Designing a minibinder against a glutaredoxin

How does a small protein hold on to a patch that mixes rings with positive charges? On this glutaredoxin from Hypocreomycetidae, two tyrosines, a cysteine and a proline lie between a lysine and an arginine, so a binder has to contend with both nonpolar surface and groups that are comfortable in water.

The target sequence is: MAFLFRRLFSSAQTSPANMAATKQKVQQLIDDNKVVIFSKSYCPYCRQTKSTLDELNTDYTVLELDQIDDGSAIQDALQEITGQRSVPNSFIAQKHIGGNSDLQNLLKGGKLENLLKEAGALKA

Our starting binder, 63 residues long, is: LFYWIRRFARTKNLKYWDYVKAYLKRYRSEELKRRVERFIRKYYREDPDIYDIFEHLLDEVYN

This is the structural model for those sequences.
Amino acid sequence: MAFLFRRLFSSAQTSPANMAATKQKVQQLIDDNKVVIFSKSYCPYCRQTKSTLDELNTDYTVLELDQIDDGSAIQDALQEITGQRSVPNSFIAQKHIGGNSDLQNLLKGGKLENLLKEAGALKA
Amino acid sequence: LFYWIRRFARTKNLKYWDYVKAYLKRYRSEELKRRVERFIRKYYREDPDIYDIFEHLLDEVYN
Repeated sequence: MAFLFRRLFSSAQTSPANMAATKQKVQQLIDDNKVVIFSKSYCPYCRQTKSTLDELNTDYTVLELDQIDDGSAIQDALQEITGQRSVPNSFIAQKHIGGNSDLQNLLKGGKLENLLKEAGALKA
Repeated sequence: LFYWIRRFARTKNLKYWDYVKAYLKRYRSEELKRRVERFIRKYYREDPDIYDIFEHLLDEVYN
């Protein structure tokens, strides 16, 4: 019984039990990090998000979902938590920022640096 | 154009994304947009990240 249950959850699909565990993992990442970016290493919009944060001297955490086994399950969990499966998928101080266009809008509106400062995410 | 989309999908080399972007900006038309939208639809299930990347590129160029 236990071996069949484990094998059913070893695939790339997101079952209800795997979804619950993955959502908990994702929420923990959001809670434990002042800034977390769910990313794919080859995505030009993920690179633009990282570049913007680097220019603002930001201390951020990145998960490269194309380089981890549960990357697709994490994207499915993000879809359920936020309504956004696509990358980049960014959180600052547990607030869902969204994708690169959302981040760039905060930058253009003059809000991004203050948000990062309030989160305590700017490097010394 | 569509060759560069396929090459990006296969190789993940950003030069092909740059070529597609430059081409779309130079030859911008609603007909071209619709043709690209139809072409990338094949990635929606197989390579959703590729679909998302080019869907965003279309939005960037046309909006």

Nothing here has been measured; all structures and effects on binding are computed.

At the outset, the binder's helix 4 lays I53 against target Y42, C43 and P44, while its H56, L57 and E60 meet target Y45. On the same helix, D49 pairs with target K40, and D52 rests on target S86. From helix 2, L14 touches target P44 and R47, and W17 touches target P44 and Y45. Binder K12 reaches target Y42 from a loop. Each round makes substitutions in the best design so far, which we call the parent.

We begin with I53→F, which is predicted to be favorable for binding. Like isoleucine, phenylalanine sits against target Y42, C43 and P44, but its broad ring may fit them better. Elsewhere, binder D18 gains a salt bridge to target R47, and binder D49 moves its hydrogen bond from target Q75 to Y42. This variant becomes the parent.

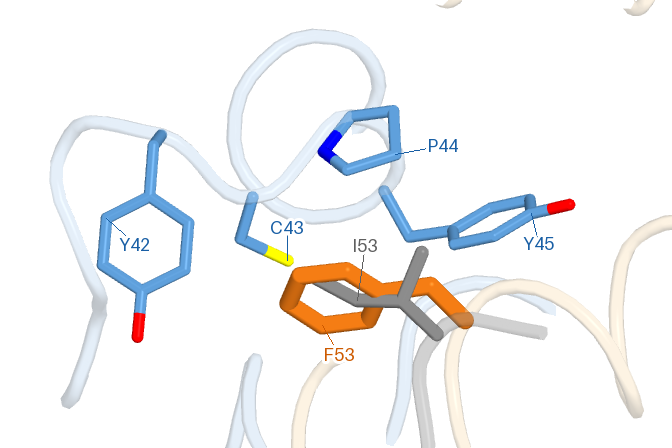
I53→F beside target Y42, C43, P44 and Y45, with the old side chain gray, the new one orange and target residues blue. Here and below, any dashes link polar atoms that lie close in one sampled model; the text counts only contacts that most of the models share.

In round two, the D52→T variant is computed to bind about as well as the parent. The aspartate now only grazes target S86, and threonine finds no lasting partner, so little seems to be at stake. We keep D52.

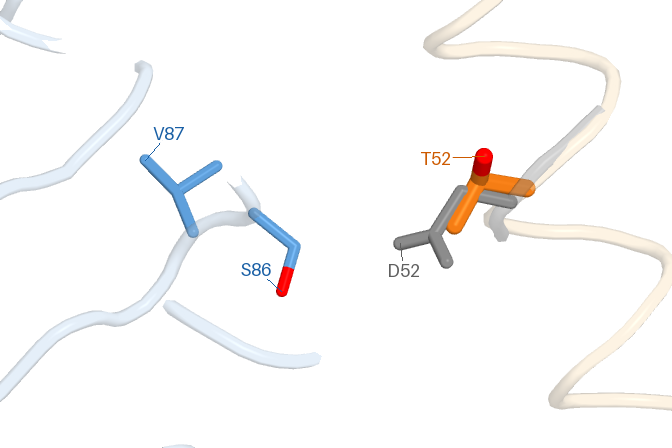
D52→T near target S86 and V87.

Think of the next substitution, K12→M, as a large downgrade to predicted binding. The loop lysine lies against target Y42; with methionine, similarly long but uncharged, the binder has no reliable placement on the target. That contact alone does not explain so large an effect.

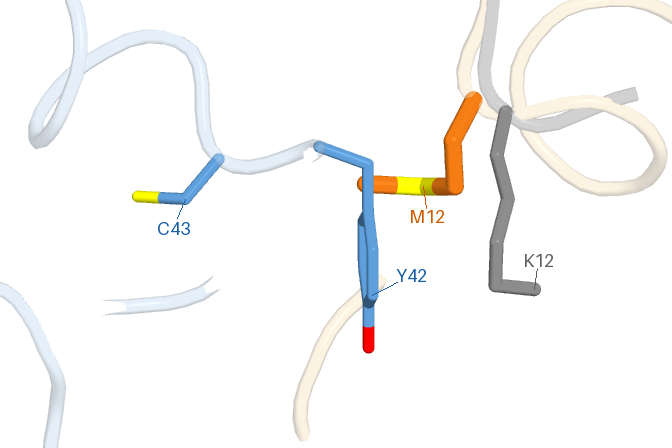
K12→M laid onto the parent's pose, with target Y42 and C43.

Grafting D49→L + E60→H onto the parent greatly loosens its modelled grip. In the parent, D49 forms a salt bridge with target K40 and a hydrogen bond with Y42, while E60 hydrogen-bonds to target Y45. Without these helix 4 carboxylates, no convincing complex emerges, though we cannot apportion the blame.

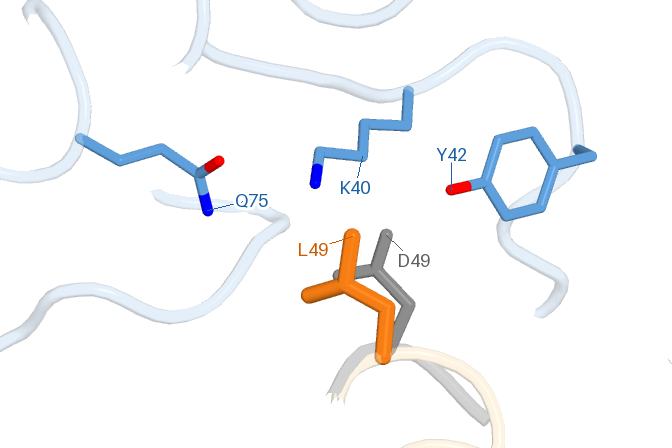
D49→L on the parent's pose, with target K40, Y42 and Q75.

For L14→E, predicted affinity is far lower than the parent's. The leucine spans target Y42, P44 and R47, whereas glutamate keeps only R47, forming a salt bridge. Binder D18 loses its own bridge to that arginine, and binder F8 settles against target P44. The design seems to surrender nonpolar contact merely to exchange one ion pair for another.

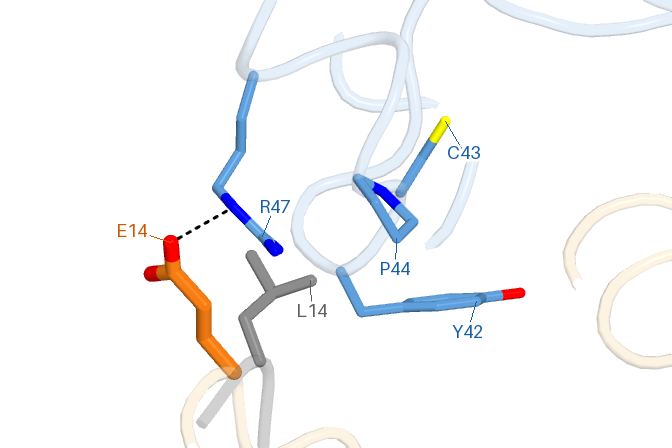
L14→E beside target Y42, C43, P44 and R47.

Judged against the parent, W17→Y + H56→N has a looser predicted hold. The smaller ring at 17 keeps target P44 but loses Y45, which asparagine at 56 still touches. Binder D49 also stops packing against target K40. Tryptophan's reach may be what is missing, but this round does not isolate it.

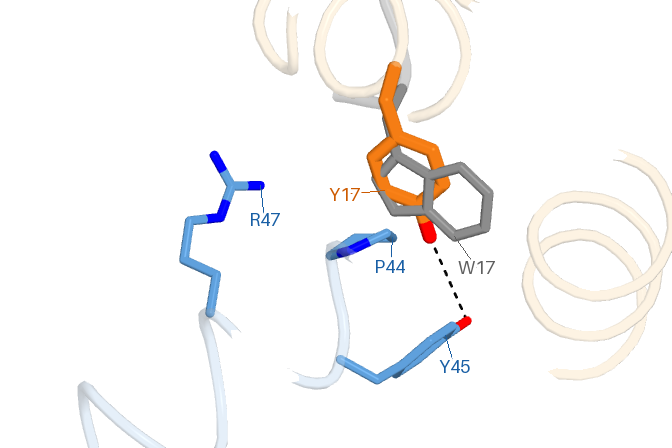
W17→Y with target P44, Y45 and R47.

In round seven, L14→P is computed to be strongly unfavorable for binding. Proline gives up target Y42 and P44 and only brushes R47, although binder F8 again leans on P44. Proline lacks leucine's reach, and with no backbone NH it may also disturb helix 2.

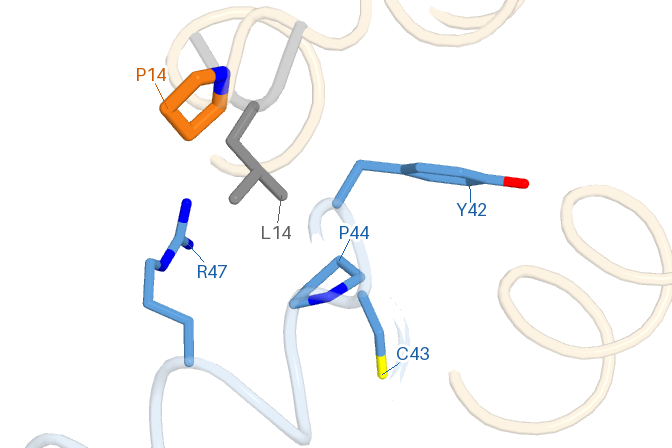
L14→P beside target Y42, C43, P44 and R47.

The L57→Y variant is expected to be a much weaker binder than the parent. Leucine 57 hydrogen-bonds to target Y45 through its backbone, which tyrosine could also do, yet the variant cannot be placed with confidence. Perhaps the bulkier side chain changes how helix 4 sits.

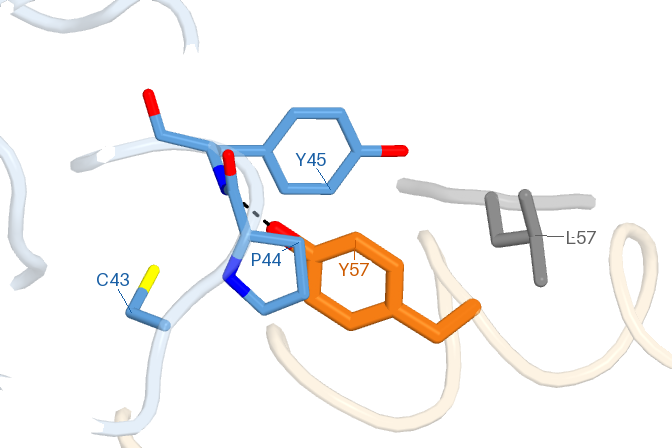
L57→Y with target C43, P44 and Y45.

Consider F8→L + D18→L a steep step down in modelled binding. The parent's F8, on helix 1, skims target Y42 and P44, and its D18, on helix 2, pairs with target R47. Leucine supplies neither a ring nor a charge, and the binding arrangement becomes uncertain. Either loss could be responsible.

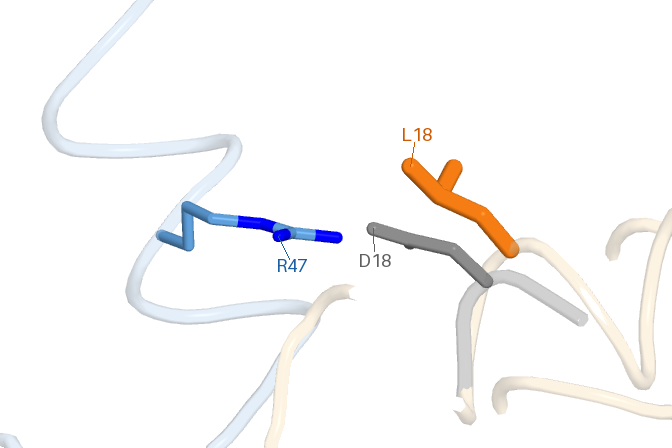
D18→L on the parent's pose, with target R47.

Putting W17→I + D49→F into the parent sharply weakens its predicted grip. Gone are the broad ring against target P44 and Y45 and the carboxylate serving target K40 and Y42, and no dependable complex appears. Both positions have so far changed only alongside others, so their separate importance remains an inference.

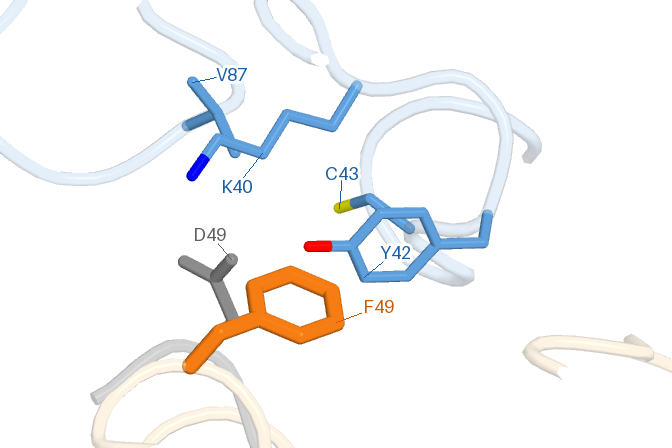
D49→F on the parent's pose, with target K40, Y42, C43 and V87.

With L57→T, computed affinity falls far below the parent's. The backbone that bonded to target Y45 now carries a small, polar, beta-branched side chain, and the binder finds no clear seat. Such branching tends to suit helices poorly, though that cannot explain the tyrosine result.

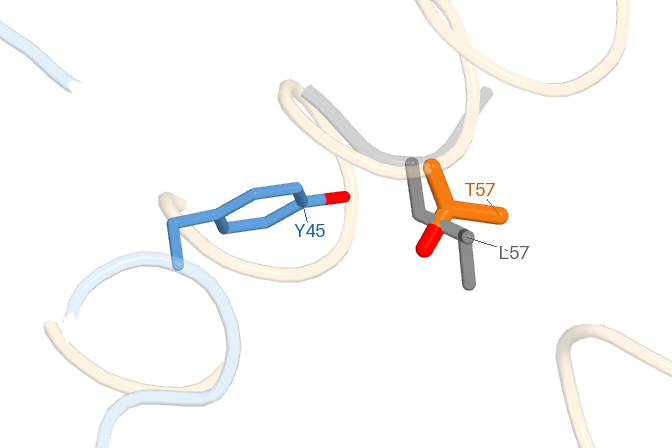
L57→T on the parent's pose, with target Y45.

Next to the parent, L57→V has a far looser modelled hold. Again there is no trustworthy complex in which to trace the bond to target Y45. Valine is nonpolar, so that property alone is insufficient; together, tyrosine, threonine and valine suggest that leucine's particular shape matters.

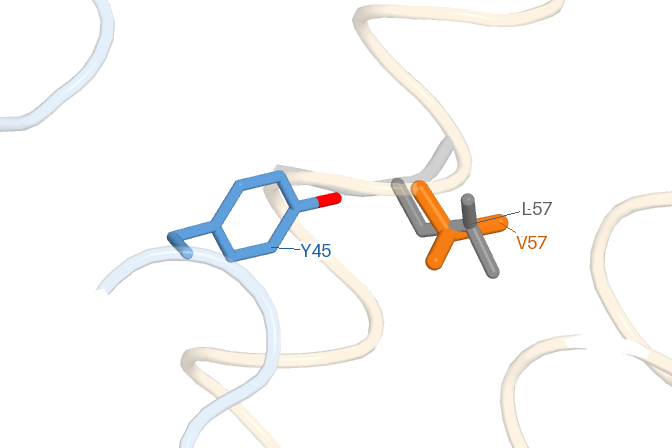
L57→V on the parent's pose, with target Y45.

In round thirteen, D52→S is predicted to be roughly neutral for binding. Like threonine, serine drops the faint contact with target S86 and makes no steady replacement, so the charge here appears dispensable. The parent still carries only I53→F.

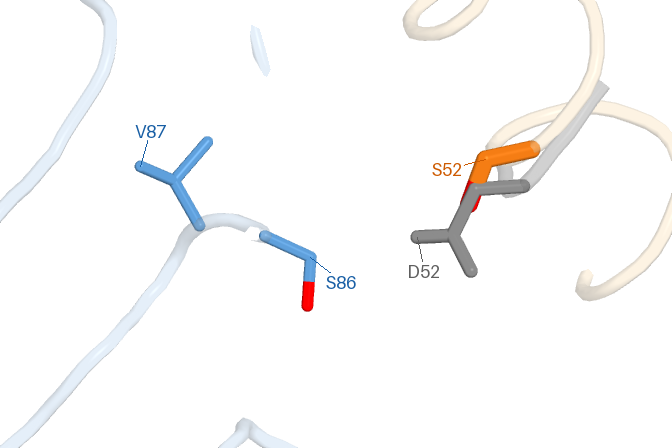
D52→S near target S86 and V87.

The F53→M variant is modelled as a far weaker binder than the parent. Methionine still meets target Y42, C43 and P44, but binder D18 loses target R47, and binder D49 returns from target Y42 to Q75. This is the arrangement we saw with isoleucine, suggesting that the ring helps align polar partners elsewhere.

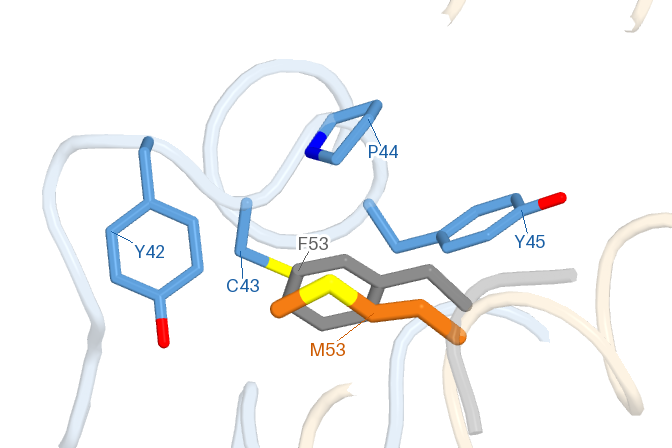
F53→M beside target Y42, C43, P44 and Y45.

Think of K12→R + L14→Y as a downgrade to expected binding. Arginine preserves the contact with target Y42. Tyrosine retains leucine's partners, adds target C43 and hydrogen-bonds to the backbone of target S41 and C43, while binder F8 closes on P44. These richer contacts do not explain the decline.

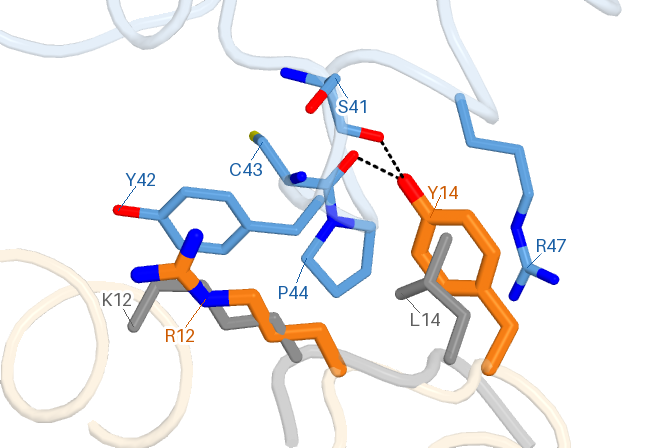
K12→R + L14→Y with target S41, Y42, C43, P44 and R47.

Introducing F8→I greatly loosens the parent's predicted grip. Phenylalanine only lightly touches target Y42 and P44, yet with isoleucine the binder's position is in doubt. The ring may have a role that the contacts miss, perhaps supporting the binder's own fold.

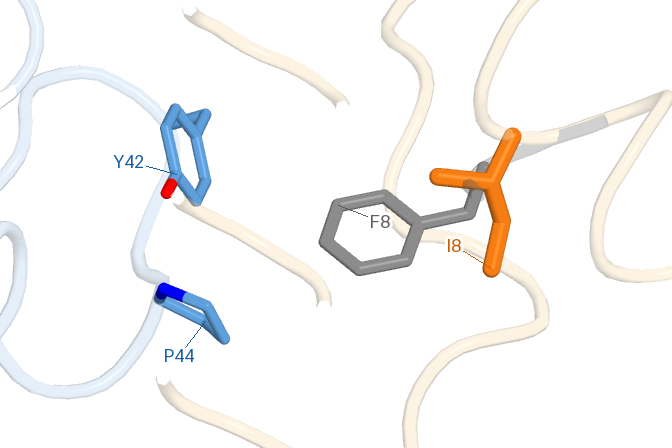
F8→I beside target Y42 and P44.

For F8→M, computed affinity is much lower than the parent's. Methionine is flexible and well suited to helices, but putting it in place of the ring near target Y42 and P44 also leaves no credible complex. Isoleucine's branching is therefore unlikely to be the whole story.

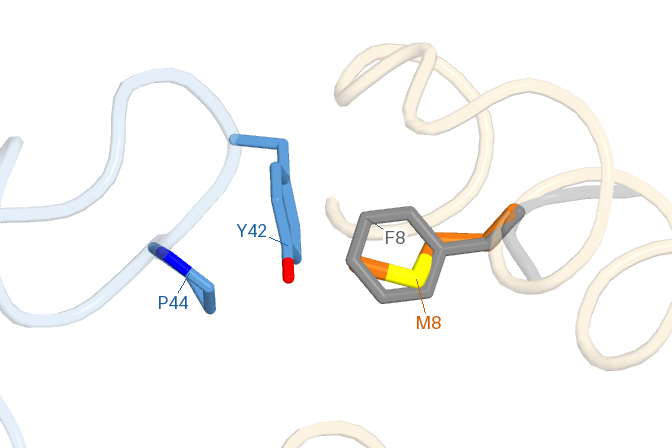
F8→M on the parent's pose, with target Y42 and P44.

Judged against the parent, F8→Y has a firmer predicted hold. A glancing contact with target Y42 and P44 gives way to a hydrogen bond to the Y42 backbone. Unlike leucine, isoleucine and methionine, tyrosine keeps the ring, which presumably positions the added hydroxyl. This variant becomes the parent.

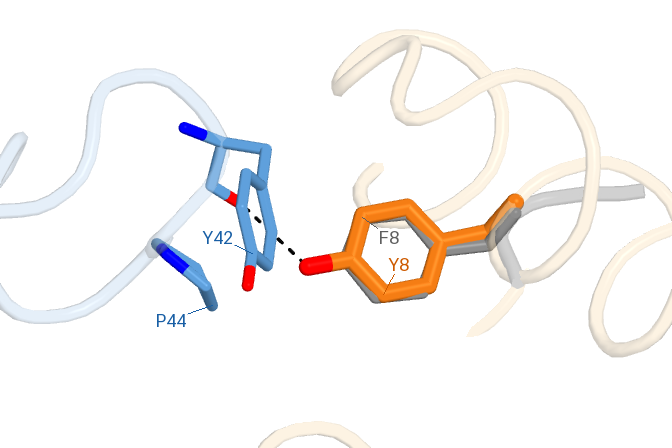
F8→Y beside target Y42 and P44.

In round nineteen, K12→G + H56→Q is computed to be favorable for binding. Glycine keeps just a trace of the contact with target Y42, while glutamine lies against target Y45 as histidine did. Glycine might let the loop relax in a way methionine could not, but the contacts do not explain the gain, and neither substitution is tested alone. Both are carried forward.

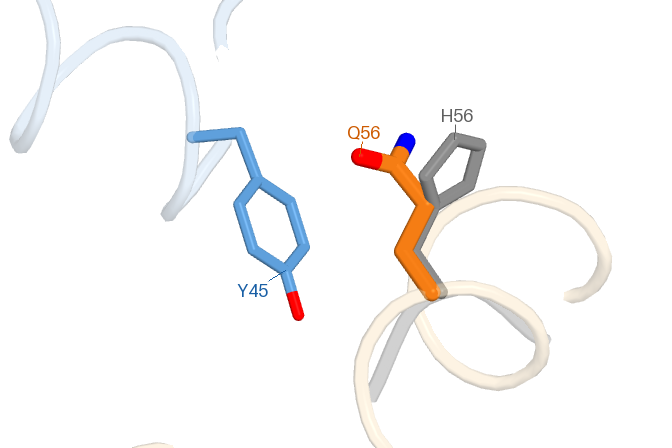
H56→Q beside target Y45.

The best design overall thus carries F8→Y + K12→G + I53→F + H56→Q. It is predicted to bind far better than the start, with a confidently modelled interface.

Its sequence is: LFYWIRRYARTGNLKYWDYVKAYLKRYRSEELKRRVERFIRKYYREDPDIYDFFEQLLDEVYN

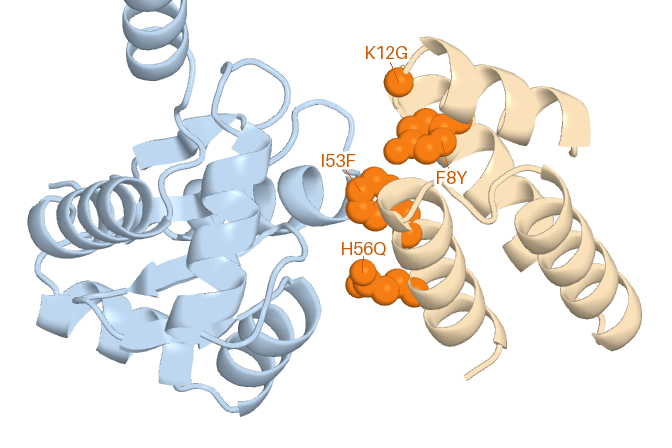
The final complex, with the target pale blue, the binder pale orange and side chains that differ from the start as orange spheres.

So what does this target want? The predictions favor a phenylalanine at binder position 53, lying across target Y42 through Y45, and a tyrosine at 8 that hydrogen-bonds to the Y42 backbone. They favor leucine at 14, against target P44 and R47, and leucine at 57, whose backbone bonds to target Y45.

On the less direct evidence of paired substitutions, they also favor a broad tryptophan at 17 over target P44 and Y45, and acidic side chains at 18, 49 and 60, facing target R47, K40 and Y45 respectively. Glycine at 12 and glutamine at 56 are favored together, while 52 tolerates small polar residues.

The predictions argue against giving up the rings at 8 and 53, placing methionine at 12, or trading the leucines at 14 and 57 for any of the alternatives tried. As position 14 shows, a new salt bridge need not improve predicted binding when it comes at the cost of existing contacts.